# Nanobody substitutions against a bacterial putative gamma-glutamylcyclotransferase

Target, a bacterial putative gamma-glutamylcyclotransferase: MADIFTYGSLMYTPVWNTVASGGYKKSFATLENYVRRAVINQEYPVVLPQKNSVGVKGVVYFAVNQTDIRRLDEFEGIYYIRKREPVILENMKTIHAEVYILNDIYSAIASDEEWDQSHFEKSGITIFLTNYNGFSR

Starting nanobody, numbered sequentially along the chain: QVQLQESGGGLVQAGGSLRLSCAVSGIIFSKFPMYWYRQAPGKQRELVAIIITETTTKYADSAKGRFTISRDNTKNTVYLQMDNLKPEDTAVYYCNAVNRFAPYWGQGTQVTVSS

Predicted starting complex, target first:
């Protein structure tokens, strides 16, 4: 089992439910010392290390079981590595959650632009789900 | 089925030039960063150049100023222009396309630079 911090498409229930089958408590959290960037020509983001950044706001899913972690790993694919990082909960408590971080081998896919989360909420989710052939539950 | 086919390798004297091509099928080519790698005998495969968009490129230090990566999205082809070749550039050159779930590799093309 592990706590999983999400900062992109997996924050949204329609996307999460295509991957995971378990029910999990969740909370808002902040990942420090990273920045979130758009992936070139894609609707989803990556995070990259950057010291003294304002941090990345996201959602932690608590106590995710091993079966669903394997499904998340398959869904995220090779652009990402899963790494344990401190995240700060709304109550200011720090926990260690696992985060899908850009694999340095594929650093070229990251644009210099912030990921447009508002666009994703409005129309990008539909585009993402239409174009995605990810893991089926 | 995704296929990558390199061509344009061969034997060239030091100081000469070669242009490698890689024809790509089975993907929406314009959406993919394309990579050139090389592997000399007894050495690990190393990155040479990356092309993200028609105007956004990155180069390994060994390639800067001598090699130029480019792409033609209408022909689904990526190129590596190699100028001022040196014997240490002798290697098998591979093109590589990567989607979120898998890398795809060509079979490679041999470049041999004689002194």
């Amino acid at each position: 089992m592990a706590d999983i911090f999400t900062y992109g498409s997996l924050m949204y229930t329609p996307v999460w439910n295509t991957v995971a089958s378990g029910g999990y408590k969740k909370s808002f959290a902040t990942l420090e010392n990273y920045v979130r960037r758009a992936v070139i020509n894609q609707e989803y983001p990556v995070v990259l290390p950057q010291k003294n950044s304002v941090g990345v706001k996201g959602v932690v899913y608590f106590a995710v079981n091993q079966t669903d972690i394997r499904r998340l790993d398959e869904f995220e694919g090779i652009y990402y590595i899963r790494k344990r990082e401190p995240v700060i909960l709304e109550n200011m408590k720090t926990i260690h959650a696992e985060v899908y971080i850009l694999n340095d081998i594929y650093s070229a896919i990251a644009s210099d632009e912030e990921w447009d989360q508002s666009h994703f909420e409005k129309s990008g989710i539909t585009i993402f789900l239409t174009n995605y052939n990810g893991f089926s539950r | 089925q995704v296929q990558l086919q390199e061509s344009g390798g061969g034997l060239v004297q030091a100081g000469g030039s070669l242009r490698l091509s890689c024809a790509v099928s089975g993907i929406i080519f314009s959406k993919f960063p394309m990579y050139w790698y090389r592997q000399a005998p007894g050495k690990q495969r190393e990155l040479v150049a990356i092309i993200i968009t028609e105007t956004t490129t990155k180069y390994a230090d060994s390639a800067k100023g001598r090699f130029t990566i480019s792409r033609d999205n209408t022909k689904n082809t990526v190129y590596l222009q190699m100028d001022n070749l040196k014997p240490e550039d002798t290697a098998v050159y591979y093109c590589n396309a990567v989607n979120r779930f898998a890398p795809y590799w060509g079979q490679g093309t041999q470049v041999t630079v004689s002194s």

All structures were modelled, and whether a substitution strengthened, weakened or maintained binding was computed rather than measured.

## Trial 1: Leu98 and Leu99

Leucine in place of both Val98 and Asn99 in CDR3 sharply decreased predicted affinity. Val98 had rested against the target's Ile78 and Tyr106, while Asn99 grazed its Ile78 and Tyr79. The variant had no reliable docked model, so neither leucine could be singled out. The starting design remained the baseline.

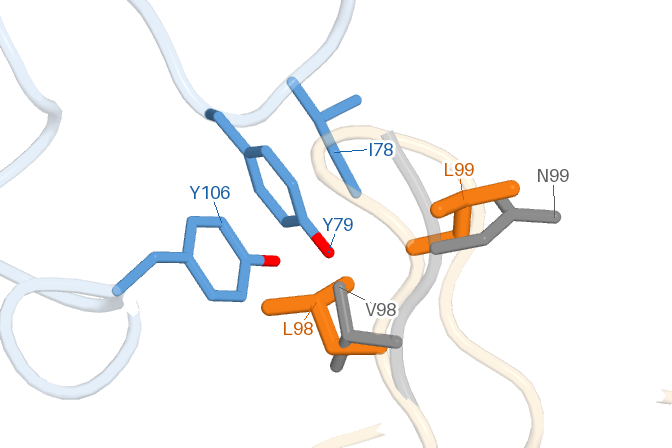
Leu98 and Leu99 overlaid on the earlier pose near target Ile78, Tyr79 and Tyr106, with old side chains gray, new ones orange and target residues blue. In every panel, a dashed line is a polar contact in that particular model; a bond that most other predictions lack is treated as absent in the text.

## Trial 2: Arg31 and Leu102

With arginine in place of Lys31 and leucine in place of Ala102, predicted affinity decreased. Arg31 brushed the target's Gln42 and Asn131, where lysine had lacked a consistent partner, and Leu102 only grazed target Ile78, as alanine had. These contacts did not explain the loss, and both substitutions were dropped.

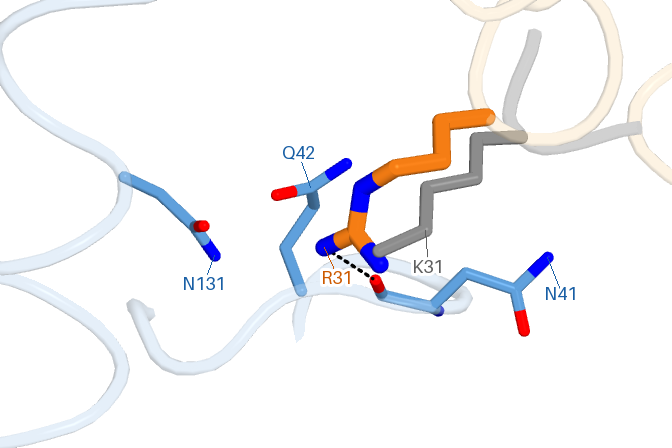
Arginine in place of Lys31, near target Gln42 and Asn131.

## Trial 3: Trp52 and Trp101

Tryptophan in place of both Ile52 and Phe101 increased predicted affinity substantially. Trp101 kept phenylalanine's contact with target Tyr132, reached target Phe135, and hydrogen-bonded to the target backbone at Glu74 and Phe75. Its indole NH, a donor that phenylalanine lacks, plausibly suited this mix of aromatic rings and backbone carbonyls.

In CDR2, Trp52 lay against target Ile40 but lost isoleucine's packing with target Ala108, whose backbone now hydrogen-bonded to the binder's Lys58. The binder's Pro103 also settled against target Ile78 as Val98 left it. Neither tryptophan could take sole credit, and both entered the baseline.

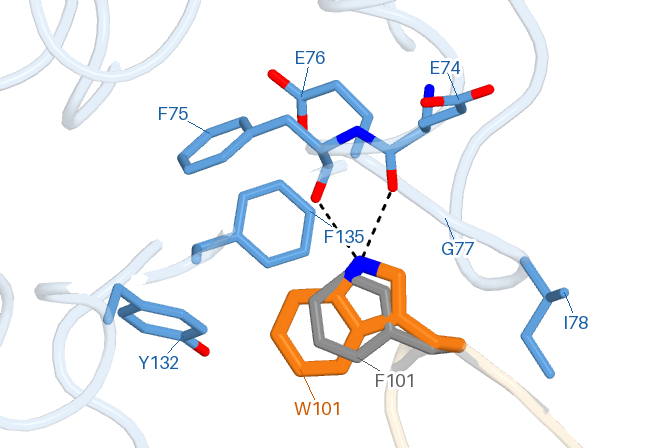
Tryptophan in place of Phe101, with target Glu74, Phe75, Tyr132 and Phe135.

## Trial 4: Ile58 and Tyr100

Predicted affinity fell steeply with isoleucine in place of Lys58 and tyrosine in place of Arg100. Arg100 had packed against the target's Tyr44, Glu76 and Tyr79, formed a salt bridge with Glu76, and hydrogen-bonded to the backbone of Phe75 and Glu76. Its own backbone bonded to that of target Ile78.

Tyrosine could not supply the charge, and isoleucine had no side-chain donor for the Ala108 backbone. Either may explain why no credible complex emerged, and the baseline stood.

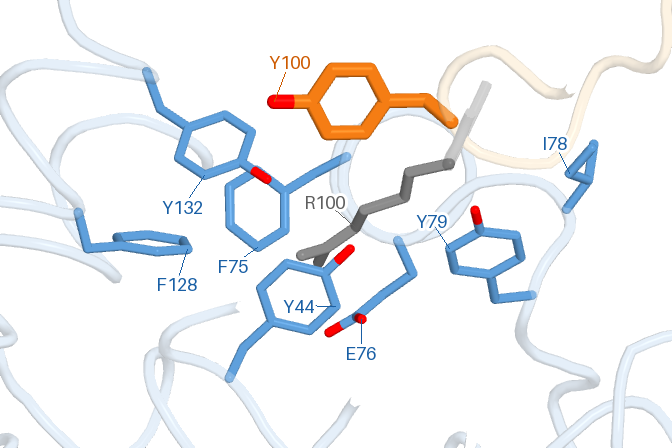
Tyrosine in place of Arg100, overlaid on the earlier pose near target Tyr44, Glu76 and Tyr79.

## Trial 5: Tyr98 and Val100

Tyrosine in place of Val98 and valine in place of Arg100 caused a large decrease in predicted affinity, leaving the pose uncertain. Valine lacked arginine's reach and charge, while tyrosine may have crowded Val98's spot beside target Tyr106. Neither was kept.

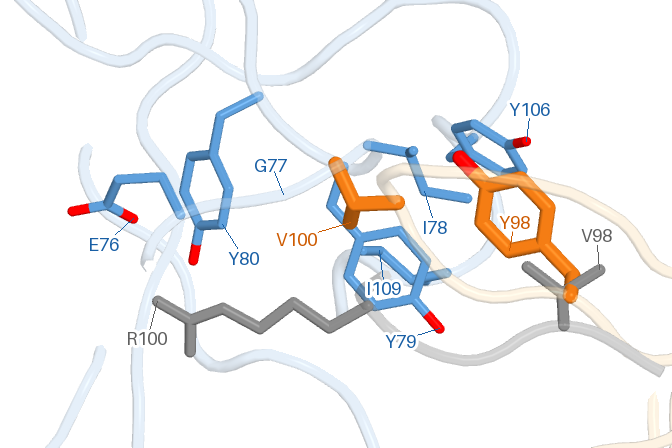
Tyr98 and Val100 overlaid on the earlier pose near target Glu76, Tyr79 and Tyr106.

## Trial 6: Ile98 and Thr100

Isoleucine in place of Val98, with threonine in place of Arg100, greatly lowered predicted affinity. No dependable pose remained, and the pair was discarded. Isoleucine was a modest change beside target Tyr106, so suspicion fell on threonine, which could not form the salt bridge to target Glu76.

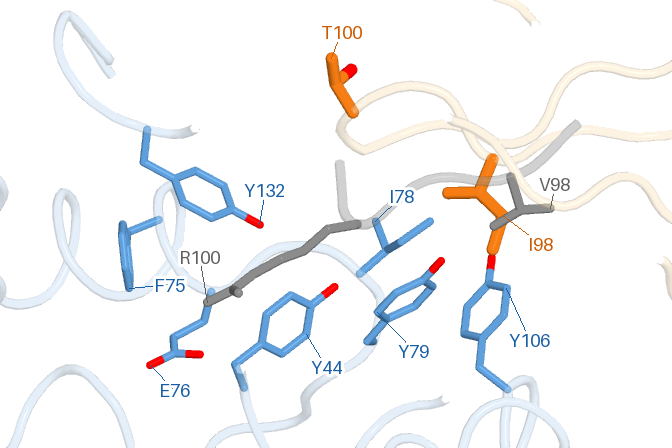
Ile98 and Thr100 overlaid on the earlier pose near target Glu76, Tyr79 and Tyr106.

## Trial 7: Leu56 and Ile100

For leucine in place of Thr56 and isoleucine in place of Arg100, predicted affinity dropped far below the baseline, which was retained. Thr56 had only skimmed target Ile40. The lack of a trustworthy pose more likely reflected putting a hydrocarbon where the target offered a carboxylate and backbone carbonyls to Arg100.

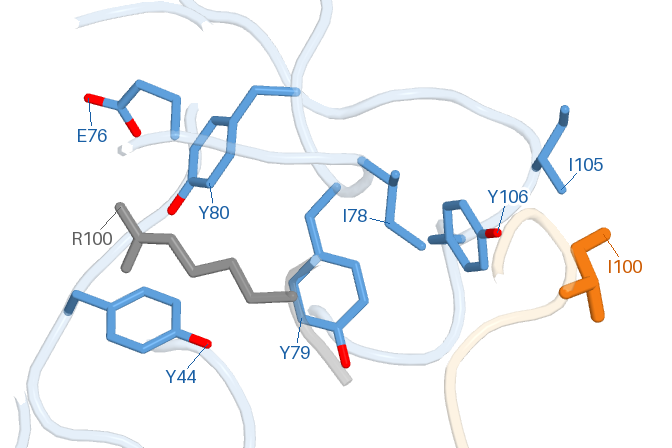
Isoleucine in place of Arg100, overlaid on the earlier pose near target Tyr44, Glu76 and Tyr79.

## Trial 8: Thr100 and Leu102

Threonine in place of Arg100 and leucine in place of Ala102 decreased predicted affinity heavily, and neither was adopted. Leu102 had still allowed a pose near target Ile78 in trial 2, on the starting design. Its absence here again pointed toward the missing arginine.

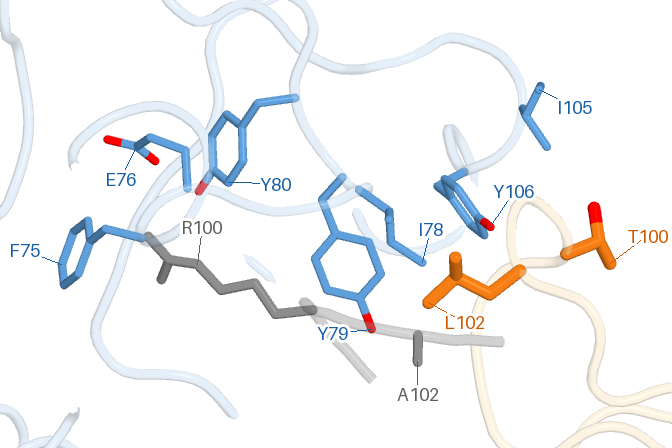
Thr100 and Leu102 overlaid on the earlier pose near target Glu76, Ile78 and Tyr79.

## Trial 9: Tyr52 and Tyr99

A steep decrease in predicted affinity followed tyrosine in place of both Trp52 and Asn99. Tyr52 offered target Ile40 a smaller ring, and Tyr99 added bulk where asparagine had just reached the target's Ile78 and Tyr79. With no reliable pose, the cause stayed open and the baseline held.

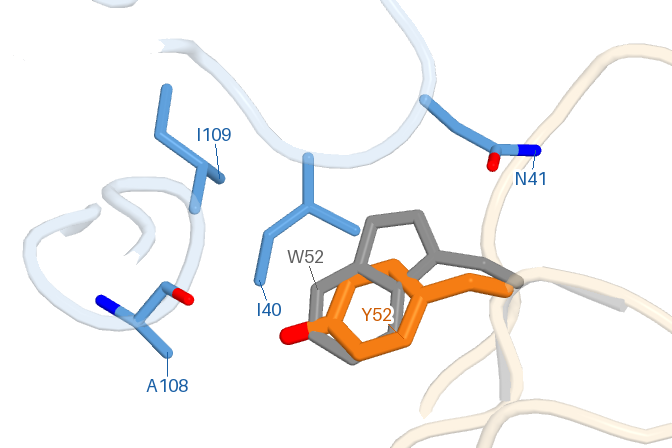
Tyrosine in place of Trp52, overlaid on the earlier pose near target Ile40 and Ala108.

## Trial 10: Lys35 and Asn58

Lysine in place of Tyr35 and asparagine in place of Lys58 left predicted affinity much lower and the pose unresolved. Tyr35 had lightly touched target Ile109, an unpromising neighbour for a charge, and asparagine may have been too short to keep Lys58's bond to target Ala108. Both were set aside.

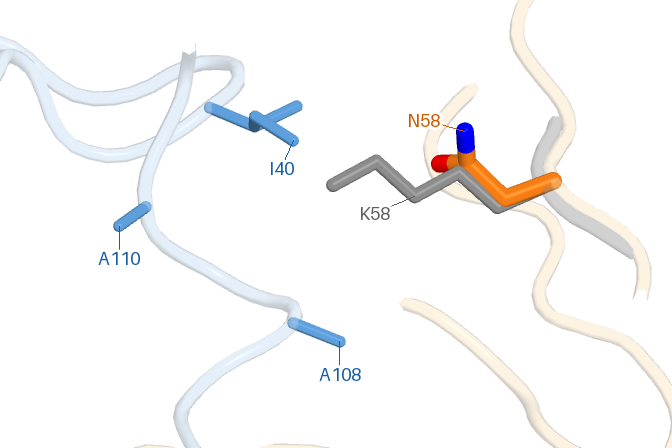
Asparagine in place of Lys58, overlaid on the earlier pose near target Ala108.

## Trial 11: Trp99 and Tyr101

With tryptophan in place of Asn99 and tyrosine in place of Trp101, predicted affinity decreased sharply. Tyrosine may not have reproduced the indole's bonds to the target's Glu74 and Phe75 backbone, and position 99 had again been enlarged. No convincing pose separated these possibilities, and the baseline was unchanged.

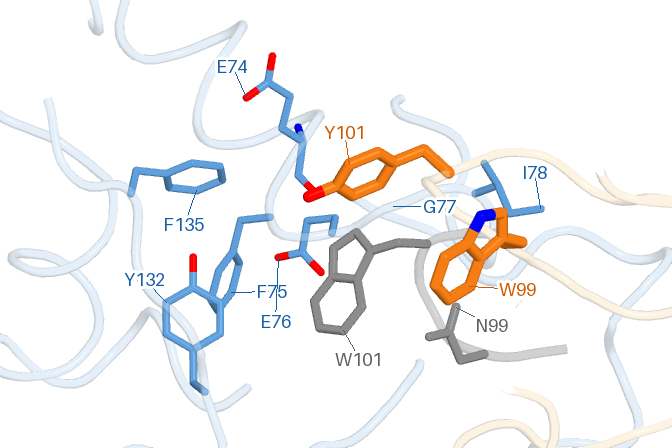
Trp99 and Tyr101 with target Glu74, Phe75, Ile78 and Tyr132.

## Trial 12: Val33 and Leu103

Valine in place of Pro33 and leucine in place of Pro103 increased predicted affinity. Val33 brushed target Tyr79, where proline had made no stable contact. Leu103 exchanged proline's packing against target Ile78 for light touches on both Ile78 and Tyr106. Such faint contacts hardly explained the gain, though removing prolines may have let the loops adjust. This became the baseline.

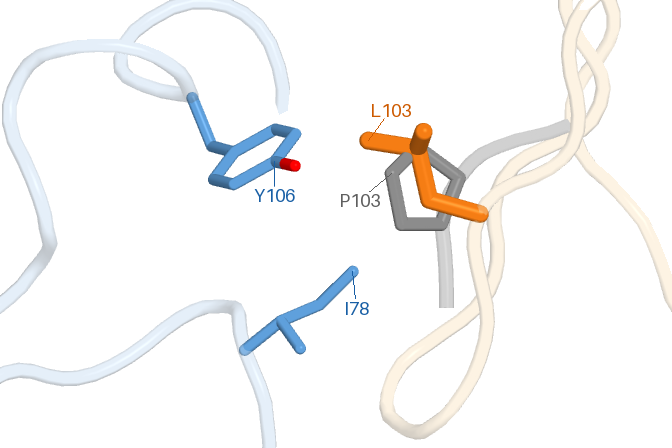
Leucine in place of Pro103, near target Ile78 and Tyr106.

## Trial 13: Ser52 and Phe99

Serine in place of Trp52, together with phenylalanine in place of Asn99, cut predicted affinity severely. In this baseline Trp52 covered the target's Ile40 and Ala108, which serine was probably too small to do. As with every larger residue tried at 99, no secure pose was found. The pair was dropped.

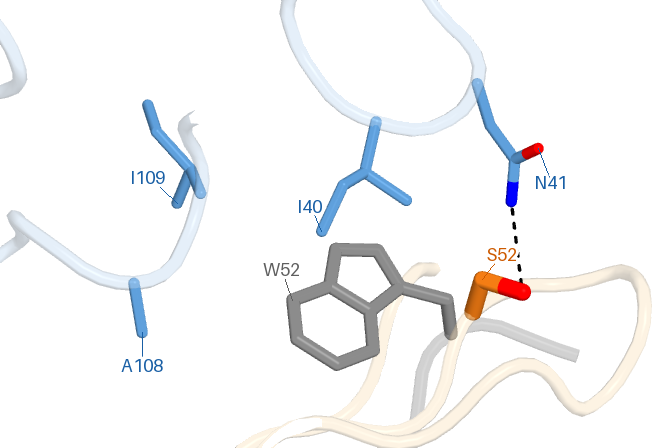
Serine in place of Trp52, near target Ile40 and Ala108.

## Trial 14: Ile98 and Ile103

Predicted affinity decreased with isoleucine in place of both Val98 and Leu103. Ile98 still packed against target Tyr106, and Ile103 still grazed the target's Ile78 and Tyr106. The unchanged contacts gave no explanation beyond a possible difference in fit. Valine and leucine stayed.

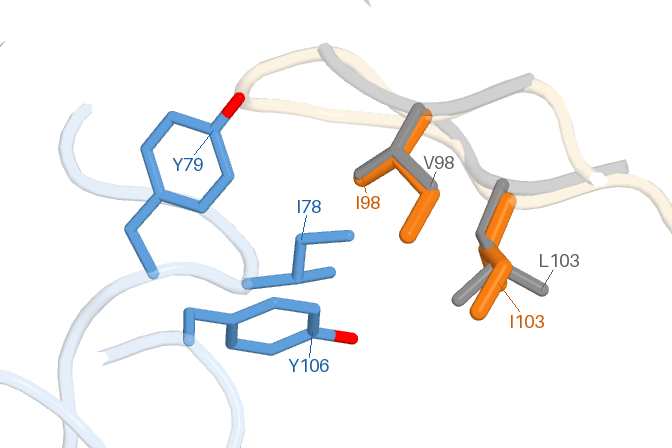
Ile98 and Ile103 beside target Ile78, Tyr79 and Tyr106.

## Trial 15: Ile33 and Ile56

Isoleucine in place of both Val33 and Thr56 raised predicted affinity. Ile33 kept a light touch on target Tyr79 and added one on Ile109. Ile56 packed against target Asn41, whereas threonine had only skimmed Ile40, and the binder's Leu103 now sat firmly against target Tyr106. The extra nonpolar surface may have filled the interface better, and both substitutions joined the baseline.

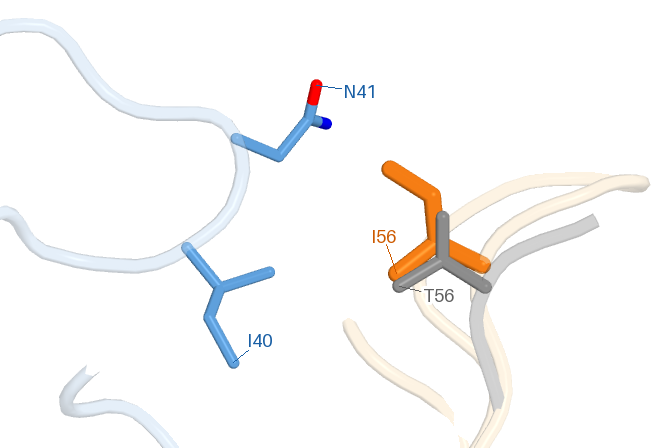
Isoleucine in place of Thr56, with target Ile40 and Asn41.

## Trial 16: Asp53 and Phe100

Aspartate in place of Thr53 and phenylalanine in place of Arg100 produced a large decrease in predicted affinity, with no dependable pose. Thr53 had made only glancing contact with target Asn41, so losing arginine's salt bridge and hydrogen bonds was the likelier cause. The baseline stood.

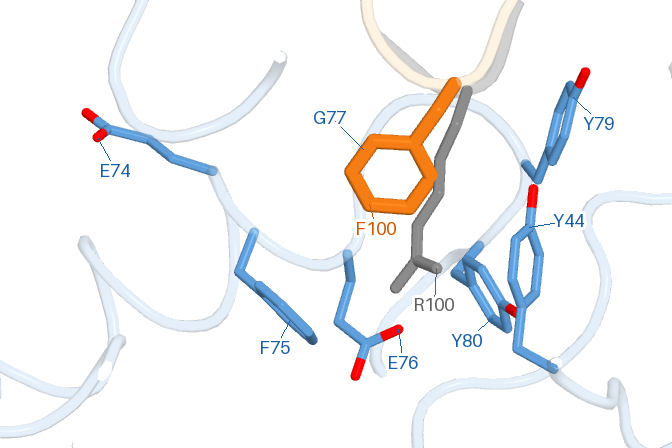
Phenylalanine in place of Arg100, overlaid on the earlier pose near target Tyr44, Glu76 and Tyr79.

## What the predictions favor

The best design came from trial 15 and carried Ile33, Trp52, Ile56, Trp101 and Leu103. Its interface was modelled with confidence, and its predicted affinity was far above that of the start.

Final nanobody: QVQLQESGGGLVQAGGSLRLSCAVSGIIFSKFIMYWYRQAPGKQRELVAIIWTETITKYADSAKGRFTISRDNTKNTVYLQMDNLKPEDTAVYYCNAVNRWALYWGQGTQVTVSS

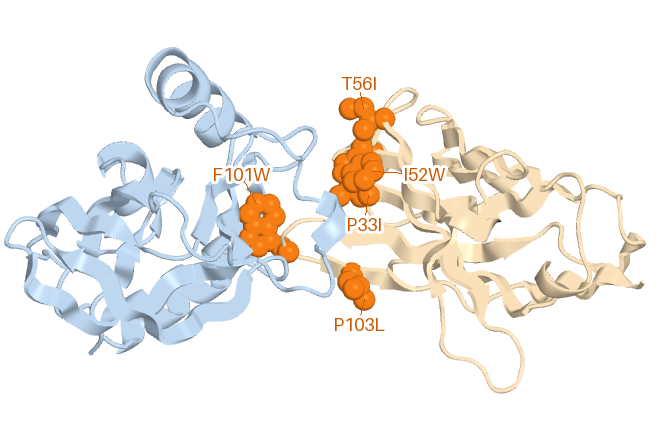
The final complex, with the target pale blue, the binder pale orange and side chains that differ from the start as orange spheres.

Substitutions always came in pairs, so preferences at single positions are inferences. In CDR3, the predictions favor arginine at 100 to pair with target Glu76, and tryptophan at 101 to bond to the target's Glu74 and Phe75 backbone while packing against Tyr132. Val98 and Leu103 supply aliphatic contact with target Tyr106.

In CDR2, they favor a large aromatic at 52 against target Ile40, isoleucine at 56 against target Asn41, and the long donor Lys58 for the target's Ala108 backbone. Isoleucine suits position 33 in CDR1, though its contacts are light.

Above all, the predictions argue against replacing Arg100 with an uncharged residue or putting a bulky hydrophobic one at 99. Variants that shrank Trp52 or Trp101, or replaced Lys58, also fared much worse.